The target is an OmpR/PhoB-type domain-containing protein from unclassified Candidatus Peregrinibacteria.

Target sequence: MIATHQATPKEFLIKNVRAASPPASRVEANTFTVECGHLKIDMLTRRFFVGSNFIFLRNKEFSLITYFVKNIGRVVSRTQILEEVWDRNIFCPTNTVDVHVSSLRRKIKKHLKHDLIKTVHCVGYIFEI

Starting antibody Fv, numbered sequentially along each chain: VH: EVQLQESGPSLVKPSQTLSLTCSVTGDSVTSGTSNWIRKFPGNKLEYMGYISYRGRIYYNPSLESRISITRDTSKNQYYLQLNSVTTEDTATYFCARDTRKGAFVYWGQGTTLTVSS VL: QAVVTQESALTTSPGETVTLTCRSSTGAIGGLIIANWVQEKPDHLFTGLIGGNSKRIPGVPARFSGSLIGDKAALTITGAQTEDEAIYFCALLDDDLYVFGGGTKLTVL

Folding the sequences together gives this model.
Amino acid sequence: MIATHQATPKEFLIKNVRAASPPASRVEANTFTVECGHLKIDMLTRRFFVGSNFIFLRNKEFSLITYFVKNIGRVVSRTQILEEVWDRNIFCPTNTVDVHVSSLRRKIKKHLKHDLIKTVHCVGYIFEI
Amino acid sequence: EVQLQESGPSLVKPSQTLSLTCSVTGDSVTSGTSNWIRKFPGNKLEYMGYISYRGRIYYNPSLESRISITRDTSKNQYYLQLNSVTTEDTATYFCARDTRKGAFVYWGQGTTLTVSS
Amino acid sequence: QAVVTQESALTTSPGETVTLTCRSSTGAIGGLIIANWVQEKPDHLFTGLIGGNSKRIPGVPARFSGSLIGDKAALTITGAQTEDEAIYFCALLDDDLYVFGGGTKLTVL
């Protein structure tokens, strides 16, 4: 039996996310790898993949894609994103959300021709495969 | 009126653990993010880390192997622990709190810690 | 880690307008990198002035304003007063890490 570390911290808000890929078959392990279409998110190592390609993300970009996958198919407002991803209870300009989304989009587009994060005019963003 | 007060030892020996307390009055530790900052001789400031209003923690990577930030909501306090100190940890330590209106709005008076044999 | 650069010292006179600047070695301030400004008066008296690049913290005098100029953050004091003599630090937020500049000592003669 391999001892696992205690990686069930509150900063991982993905416990209830249903994976689009085959679920983990390990009985004793909490699932910390999320697969969604061509995307793979390893919550323990904070690594992000598009297909087989490792993509280096800034901390906020990693938190953003995690949040988008958790909310797949639902529109999330810029205010919701700021509250859930920035997690500081302080004023931040909402354009910082847009700049980070643009950076994240650009990194994903290097490996997929489809835009997975779509702007919903005057509302926010929606993540769709 | 929000007030912050640091407390703890003024002298610690090398290799020991520094433990500091920030006592908060006039506001709840759960209503905003709680920070630790230190000022070295020579007027350089270093951000050490935070515990967020929701209880999430961030540490400066330069300190991550040695630092712990915790809180006690029933006492309305938050804490800094820094392990394995050296003379380079000699500094004035500040607690500071954010509000929804900005970062570092309220500061304590600071407590000077000397690390010396 | 980022190097955050500020003027080491500036001198102004009462009633004058003075602008302090802050630059990050890692990129432009404004979107990915967010500027905050704090004031230190003698005996470690720190107060926050500006957050979110330009948002004045309530209770801070209106003569203090934050802005972005090119890739830099700027703190402008319009109509400086003698009590504004202090050290001013920018604190740049990048991916949860604040990095402080070296501080600008403002002298008001």
């Amino acid at each position: 039996m391999i001892a696992t570390h205690q990686a069930t911290p509150k900063e991982f808000l993905i416990k209830n996310v249903r994976a689009a890929s085959p679920p983990a078959s390990r009985v004793e392990a909490n699932t910390f790898t999320v697969e969604c279409g061509h995307l793979k998110i390893d919550m323990l190592t904070r690594r992000f993949f598009v297909g087989s390609n490792f993509i280096f993300l800034r901390n906020k970009e990693f938190s953003l894609i995690t949040y988008f996958v958790k909310n797949i198919g639902r529109v999330v407002s810029r205010t919701q994103i700021l509250e859930e991803v920035w997690d500081r209870n302080i004023f931040c300009p909402t354009n910082t959300v847009d700049v980070h989304v643009s950076s994240l989009r650009r990194k994903i587009k290097k490996h997929l021709k489809h835009d997975l994060i779509k702007t919903v005019h005057c509302v926010g963003y929606i993540f769709e495969i | 009126e929000v007030q912050l007060q640091e407390s703890g030892p003024s002298l610690v020996k090398p290799s020991q653990t520094l433990s500091l307390t920030c006592s908060v009055t006039g506001d709840s530790v759960t209503s905003g993010t709680s920070n630790w900052i230190r000022k070295f001789p020579g007027n350089k400031l270093e951000y050490m880390g935070y515990i967020s209003y929701r209880g999430r923690i961030y540490y400066n990577p330069s300190l991550e192997s040695r630092i712990s930030i915790t809180r006690d909501t029933s006492k309305n306090q938050y804490y800094l622990q820094l392990n394995s100190v050296t003379t380079e940890d000699t500094a004035t330590y500040f607690c500071a709190r954010d509000t929804r209106k900005g970062a570092f709005v309220y500061w304590g008076q600071g407590t000077t810690l000397t690390v010396s044999s | 880690q980022a190097v955050v650069t500020q003027e080491s010292a500036l001198t102004t006179s009462p009633g004058e307008t003075v602008t302090l600047t802050c630059r990050s070695s890692t990129g432009a301030i404004g979107g990915l990198i967010i500027a905050n400004w704090v004031q230190e008066k003698p005996d470690h008296l720190f107060t926050g002035l500006i957050g979110g690049n330009s948002k004045r913290i309530p209770g801070v005098p209106a003569r203090f304003s934050g802005s972005l100029i090119g890739d830099k953050a700027a703190l402008t004091i319009t109509g400086a007063q003698t009590e504004d003599e202090a050290i001013y630090f920018c604190a740049l937020l990048d991916d949860d890490l604040y990095v402080f500049g070296g501080g600008t000592k403002l002298t008001v003669l």

All structures and outcomes here come from computation rather than measurement.

## Mutant 1

Heavy-chain Arg54Lys replaces a CDR-H2 arginine that forms salt bridges with target Glu84 and Asp87 and hydrogen-bonds to the Glu83 backbone. Predicted affinity holds after the substitution, and the starting design remains the incumbent. Lys54 makes no steady contact, but in the shifted pose heavy-chain Tyr50 hydrogen-bonds to target Asp87, which may compensate.

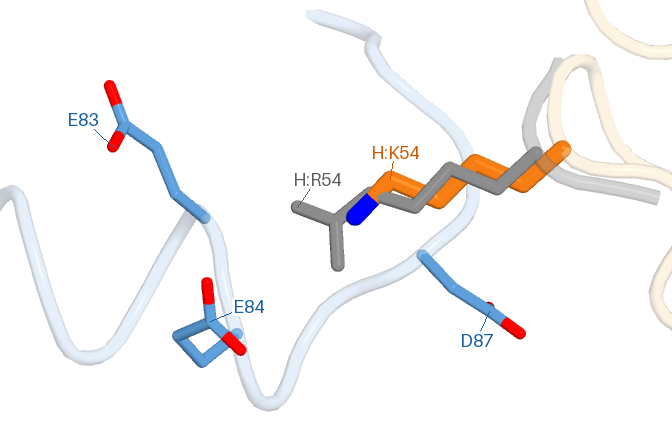
Heavy-chain Arg54Lys beside target Glu83, Glu84 and Asp87, with the old side chain gray, the new one orange and target residues blue. Only one of the repeated predictions is pictured each time, with dashes for its possible hydrogen bonds; the text goes by what most predictions agree on, which may be fewer bonds.

## Mutant 2

Heavy-chain Tyr53Asp/Arg100Met accompanies light-chain Gly30Gln. Tyr53 rests against target Asp87, Arg88 and Asn89, Arg100 hydrogen-bonds to target Asn89 and Phe91, and Gly30 grazes target Asn95. In silico, the combination should lower affinity, and it is dropped. Of the new residues, only Met100 reaches the target, brushing Phe91. Lost loop contacts are a plausible cause, though no substitution is isolated.

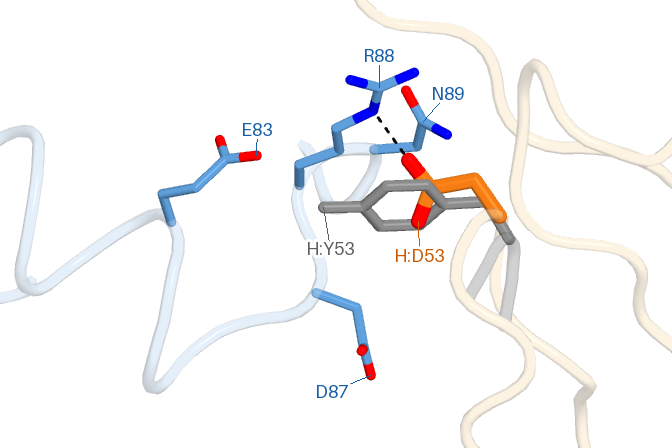
Heavy-chain Tyr53Asp with target Asp87, Arg88 and Asn89.

## Mutant 3

Heavy-chain Tyr53Leu alone removes the ring lying against target Asp87, Arg88 and Asn89. It is predicted to leave the binder about as potent as the incumbent, and is not kept. Leu53 only skims target Asp87 and Arg88, suggesting that the aromatic packing is dispensable.

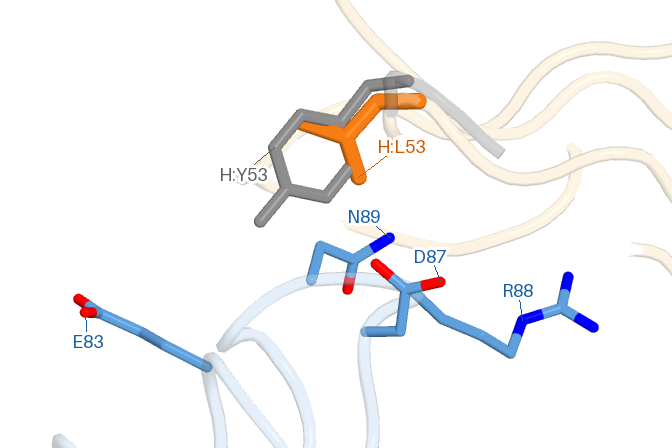
Heavy-chain Tyr53Leu with target Asp87, Arg88 and Asn89.

## Mutant 4

Heavy-chain Thr99Asn alters a CDR-H3 residue in marginal contact with target Asn89 and Ile90. As a result, predicted affinity increases, and this mutant becomes the incumbent. Asn99 has no steady target partner, and the pose shifts, separating light-chain Leu32 from target Arg58. The contacts do not explain the gain.

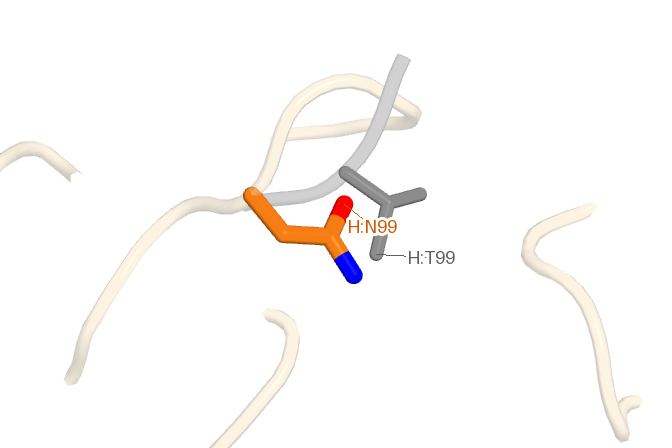
Heavy-chain Thr99Asn, with no target residue near enough to draw.

## Mutant 5

Heavy-chain Gly102Met adds a side chain where CDR-H3 grazes target Phe91. In silico, this should lower affinity, so the incumbent stands. Met102 only brushes target Ile90 and Phe91. Heavy-chain Arg56 loses its salt bridge to target Asp87, and light-chain Gly30 and Gly31 lose their hydrogen bonds to the target. The added bulk probably displaces the binder.

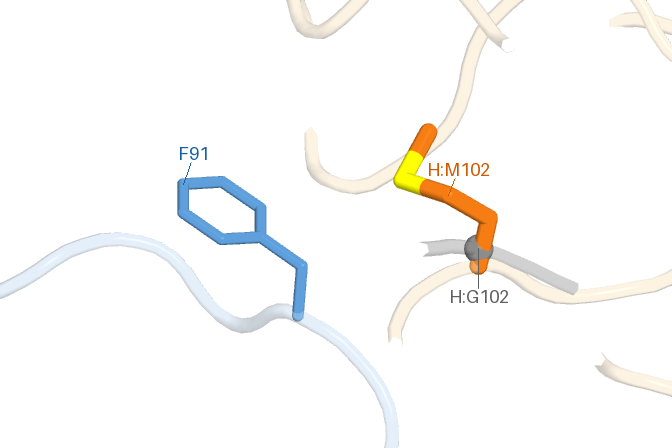
Heavy-chain Gly102Met with target Phe91.

## Mutant 6

Light-chain Gly31Thr replaces a CDR-L1 glycine whose backbone hydrogen-bonds to target Thr96. It is predicted to render the binder far less potent than the incumbent, and is discarded. Thr31 meets target Val99, but the Thr96 bond disappears, as does the one between light-chain Gly30 and target Asn95. A branched side chain may keep the loop backbone from approaching this helix.

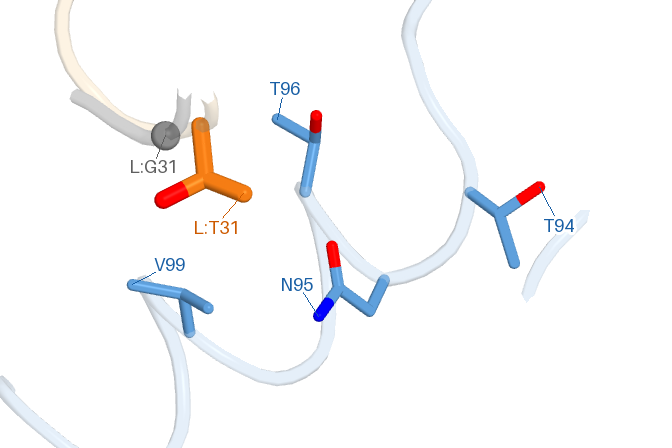
Light-chain Gly31Thr with target Asn95, Thr96 and Val99, the old binder overlaid on the new pose.

## Mutant 7

Light-chain Asp95Ile changes a CDR-L3 aspartate that lies against target Arg58 and Asn59 and hydrogen-bonds to the backbones of Asn59 and Lys60. As a result, predicted affinity decreases sharply, and the incumbent stays. No reliable pose emerges. Isoleucine's side chain cannot accept hydrogen bonds, so the substitution likely removes an anchor in this basic patch.

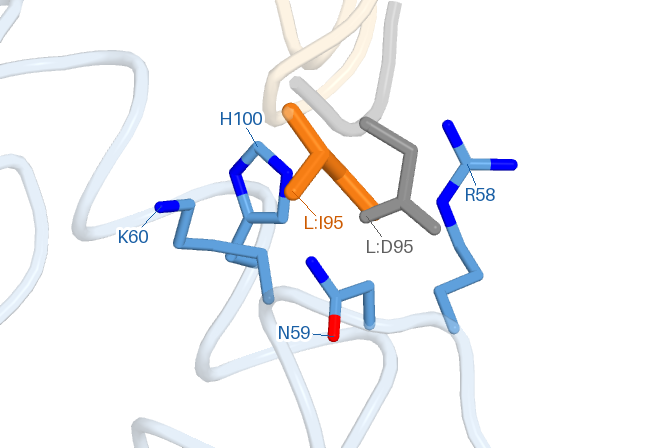
Light-chain Asp95Ile overlaid on the earlier pose, with target Arg58, Asn59 and Lys60.

## Mutant 8

Heavy-chain Arg54Ala joins light-chain Leu32Asp/Asp95Glu. Arg54 pairs with target Glu84 and Asp87, Leu32 covers target Val99 and His100, and Asp95 engages target Arg58, Asn59 and Lys60. In silico, the set should lower affinity greatly, and it is dropped.

Ala54 has no steady contact, while Asp32 and Glu95 both form salt bridges with target Arg58. Glu95 keeps the bond to the target's Lys60 backbone but not to Asn59. That loss, or the missing leucine packing, may outweigh the new charge pairs, but the three effects cannot be separated.

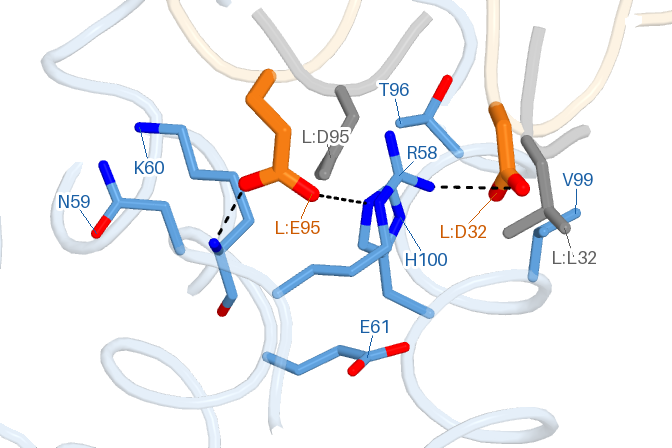
Light-chain Leu32Asp/Asp95Glu with target Arg58, Asn59, Lys60, Val99 and His100.

## Mutant 9

Heavy-chain Asp98Asn accompanies light-chain Gly30Asp/Gly31Arg. Asp98 forms a salt bridge with target Arg88, and the glycine backbones hydrogen-bond to target Asn95 and Thr96. The changes are expected to render the binder less potent than the incumbent, which is retained. All three interactions vanish, and Arg31 leans on target Val99. The resemblance to mutant 6 implicates the glycines, though the lost charge may also matter.

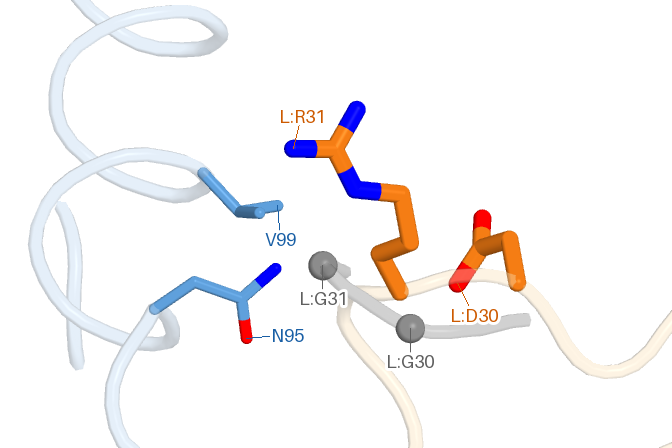
Light-chain Gly30Asp/Gly31Arg with target Asn95 and Val99.

## Mutant 10

Heavy-chain Ser52Lys joins light-chain Asn53Arg/Asp95Leu. Ser52 and Asn53 lightly touch target Asp87 and Pro93, respectively, while Asp95 holds the target backbone at Asn59 and Lys60. As a result of these substitutions, predicted affinity decreases steeply, and none is kept. The pose is too uncertain to assign contacts. As in mutant 7, a hydrophobic replacement for light-chain Asp95 could be cause enough, but here it is not isolated.

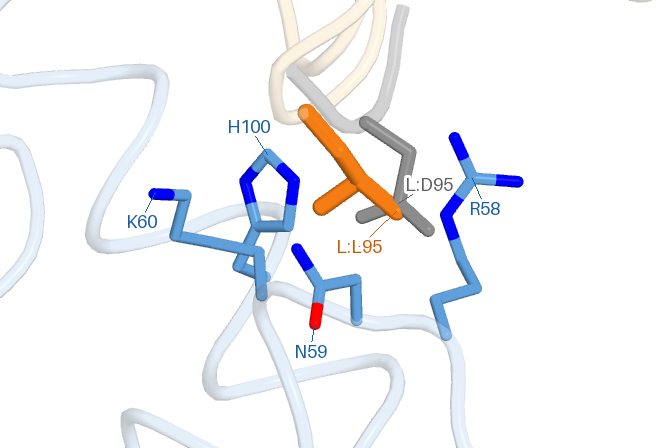
Light-chain Asp95Leu overlaid on the earlier pose, with target Arg58, Asn59 and Lys60.

## Mutant 11

Light-chain Asp94Ser replaces a CDR-L3 salt-bridge partner of target Arg58. In silico, it should not appreciably alter affinity, and the incumbent stands. Ser94 hydrogen-bonds to the same arginine, so a neutral polar contact appears sufficient.

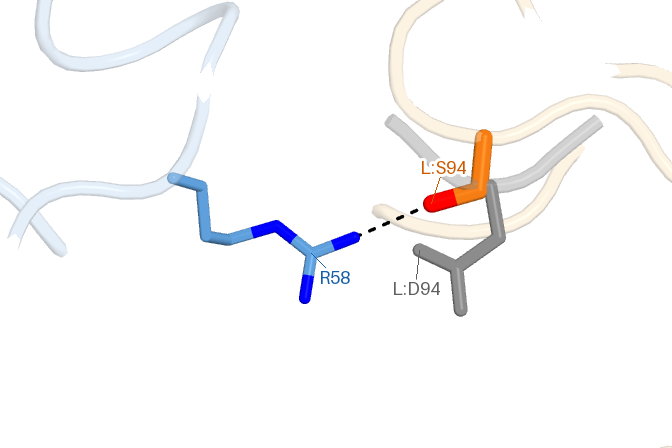
Light-chain Asp94Ser with target Arg58.

## Mutant 12

Light-chain Leu32Met alters the CDR-L1 residue resting on target Val99 and His100. It is predicted to render the binder more potent, and the mutant becomes the incumbent. Met32 keeps both contacts and adds target Arg58 as the pose shifts. Its longer, flexible side chain probably spans this surface more fully.

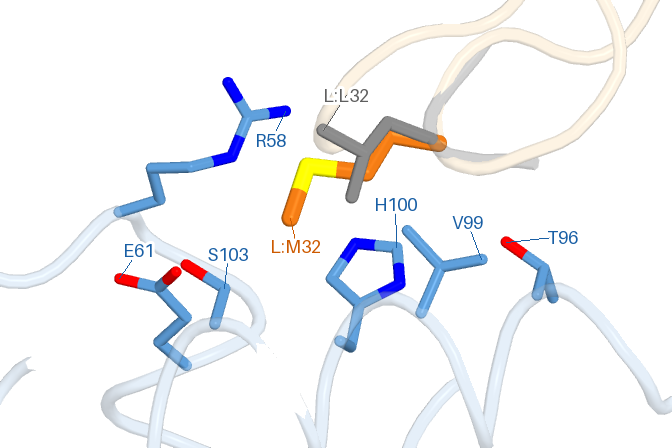
Light-chain Leu32Met with target Arg58, Val99 and His100.

## Mutant 13

Heavy-chain Ala103Pro changes a CDR-H3 residue that sits against target Phe91. Predicted affinity holds, and the incumbent is unchanged. Pro103 keeps that contact, suggesting that either small nonpolar residue suits the aromatic ring.

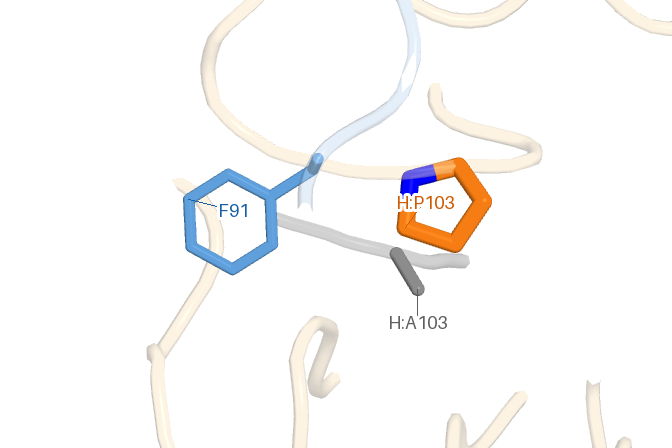
Heavy-chain Ala103Pro with target Phe91.

## Mutant 14

Heavy-chain Gly32Asp/Ala103Pro accompanies light-chain Asp96Leu. Gly32 has no steady contact, Ala103 touches target Phe91, and Asp96 makes a hydrogen bond to target Asn59 and a salt bridge with Lys60. In silico, the set should leave affinity about the same, and it is not adopted.

Asp32 finds no partner, Pro103 stays on target Phe91, and Leu96 lies against target Asn59 and Lys60. This packing, with a new hydrogen bond from light-chain Lys55 to the target's Phe91 backbone, may offset the lost polar contacts.

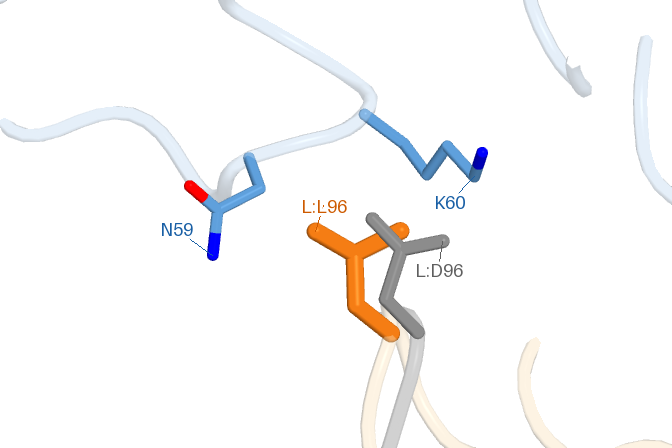
Light-chain Asp96Leu with target Asn59 and Lys60.

## Mutant 15

Heavy-chain Ser52Asp/Ala103Pro accompanies light-chain Asp96Leu. In the incumbent, Ser52 hydrogen-bonds to target Asp87, Ala103 meets target Phe91, and Asp96 engages target Asn59 and Lys60. The combination is predicted to render the binder more potent, and is carried forward.

Pro103 and Leu96 contact target Phe91 and Asn59, respectively. Asp52 lies near the like-charged target Asp87, normally an unfavorable arrangement, but the shifted pose brings heavy-chain Thr33 and Tyr50 against target Arg88, which may account for the gain. Comparison with mutant 14 points to Ser52Asp, although that mutant also carries heavy-chain Gly32Asp, and Ser52Asp is never tested alone.

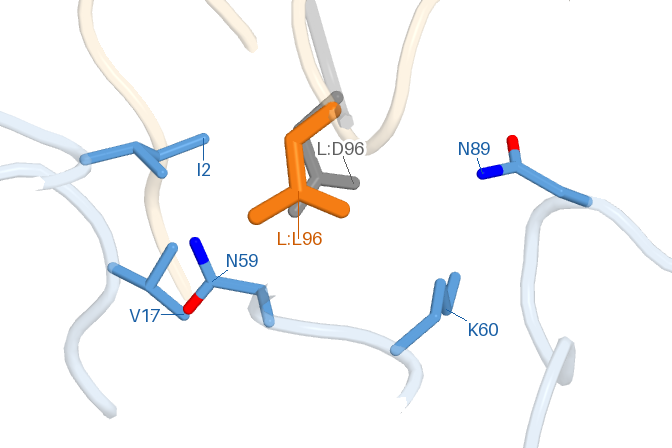
Light-chain Asp96Leu with target Asn59, Lys60 and Asn89, the old binder overlaid on the new pose.

## Final design

Mutant 15 is the best overall, with predicted binding far better than that of the start. It carries heavy-chain Ser52Asp/Thr99Asn/Ala103Pro and light-chain Leu32Met/Asp96Leu.

Final sequence: VH: EVQLQESGPSLVKPSQTLSLTCSVTGDSVTSGTSNWIRKFPGNKLEYMGYIDYRGRIYYNPSLESRISITRDTSKNQYYLQLNSVTTEDTATYFCARDNRKGPFVYWGQGTTLTVSS VL: QAVVTQESALTTSPGETVTLTCRSSTGAIGGMIIANWVQEKPDHLFTGLIGGNSKRIPGVPARFSGSLIGDKAALTITGAQTEDEAIYFCALLDDLLYVFGGGTKLTVL

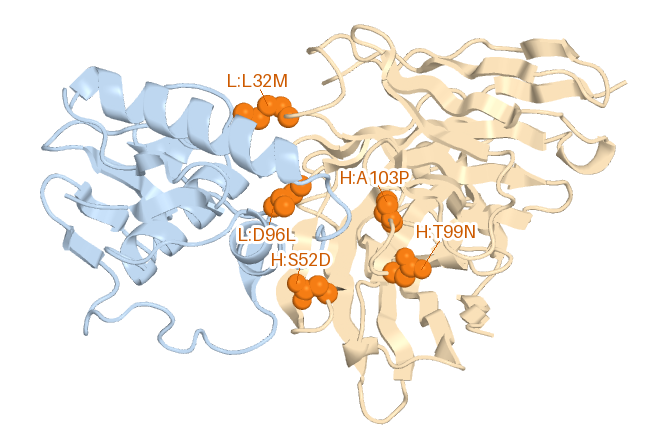
The final complex, with the target pale blue, the binder pale orange and side chains that differ from the start as orange spheres.

## What the predictions favor

On the light chain, the predictions favor aspartate at position 95 to bond with the target backbone at Asn59 and Lys60, glycines at 30 and 31 to approach target Asn95 and Thr96, and methionine at 32 to span target Arg58, Val99 and His100. Neighboring charges appear less important, since light-chain position 94 tolerates serine and, in the combinations tried, 96 tolerates leucine.

The heavy chain holds the target loop from Asp87 to Phe91. In the favored design, heavy-chain Arg56 and Asp98 supply opposite charges to target Asp87 and Arg88, heavy-chain Thr33 and Tyr50 rest against that arginine, and a small nonpolar residue at 103 meets target Phe91. Heavy-chain Asn99 is also favored, as is Asp52 in combination, though their own contacts do not show why.

The predictions argue against hydrophobic residues at light-chain 95, added bulk at light-chain 31 or heavy-chain 102 and, more tentatively, exchanging the packing at light-chain 32 for a charge.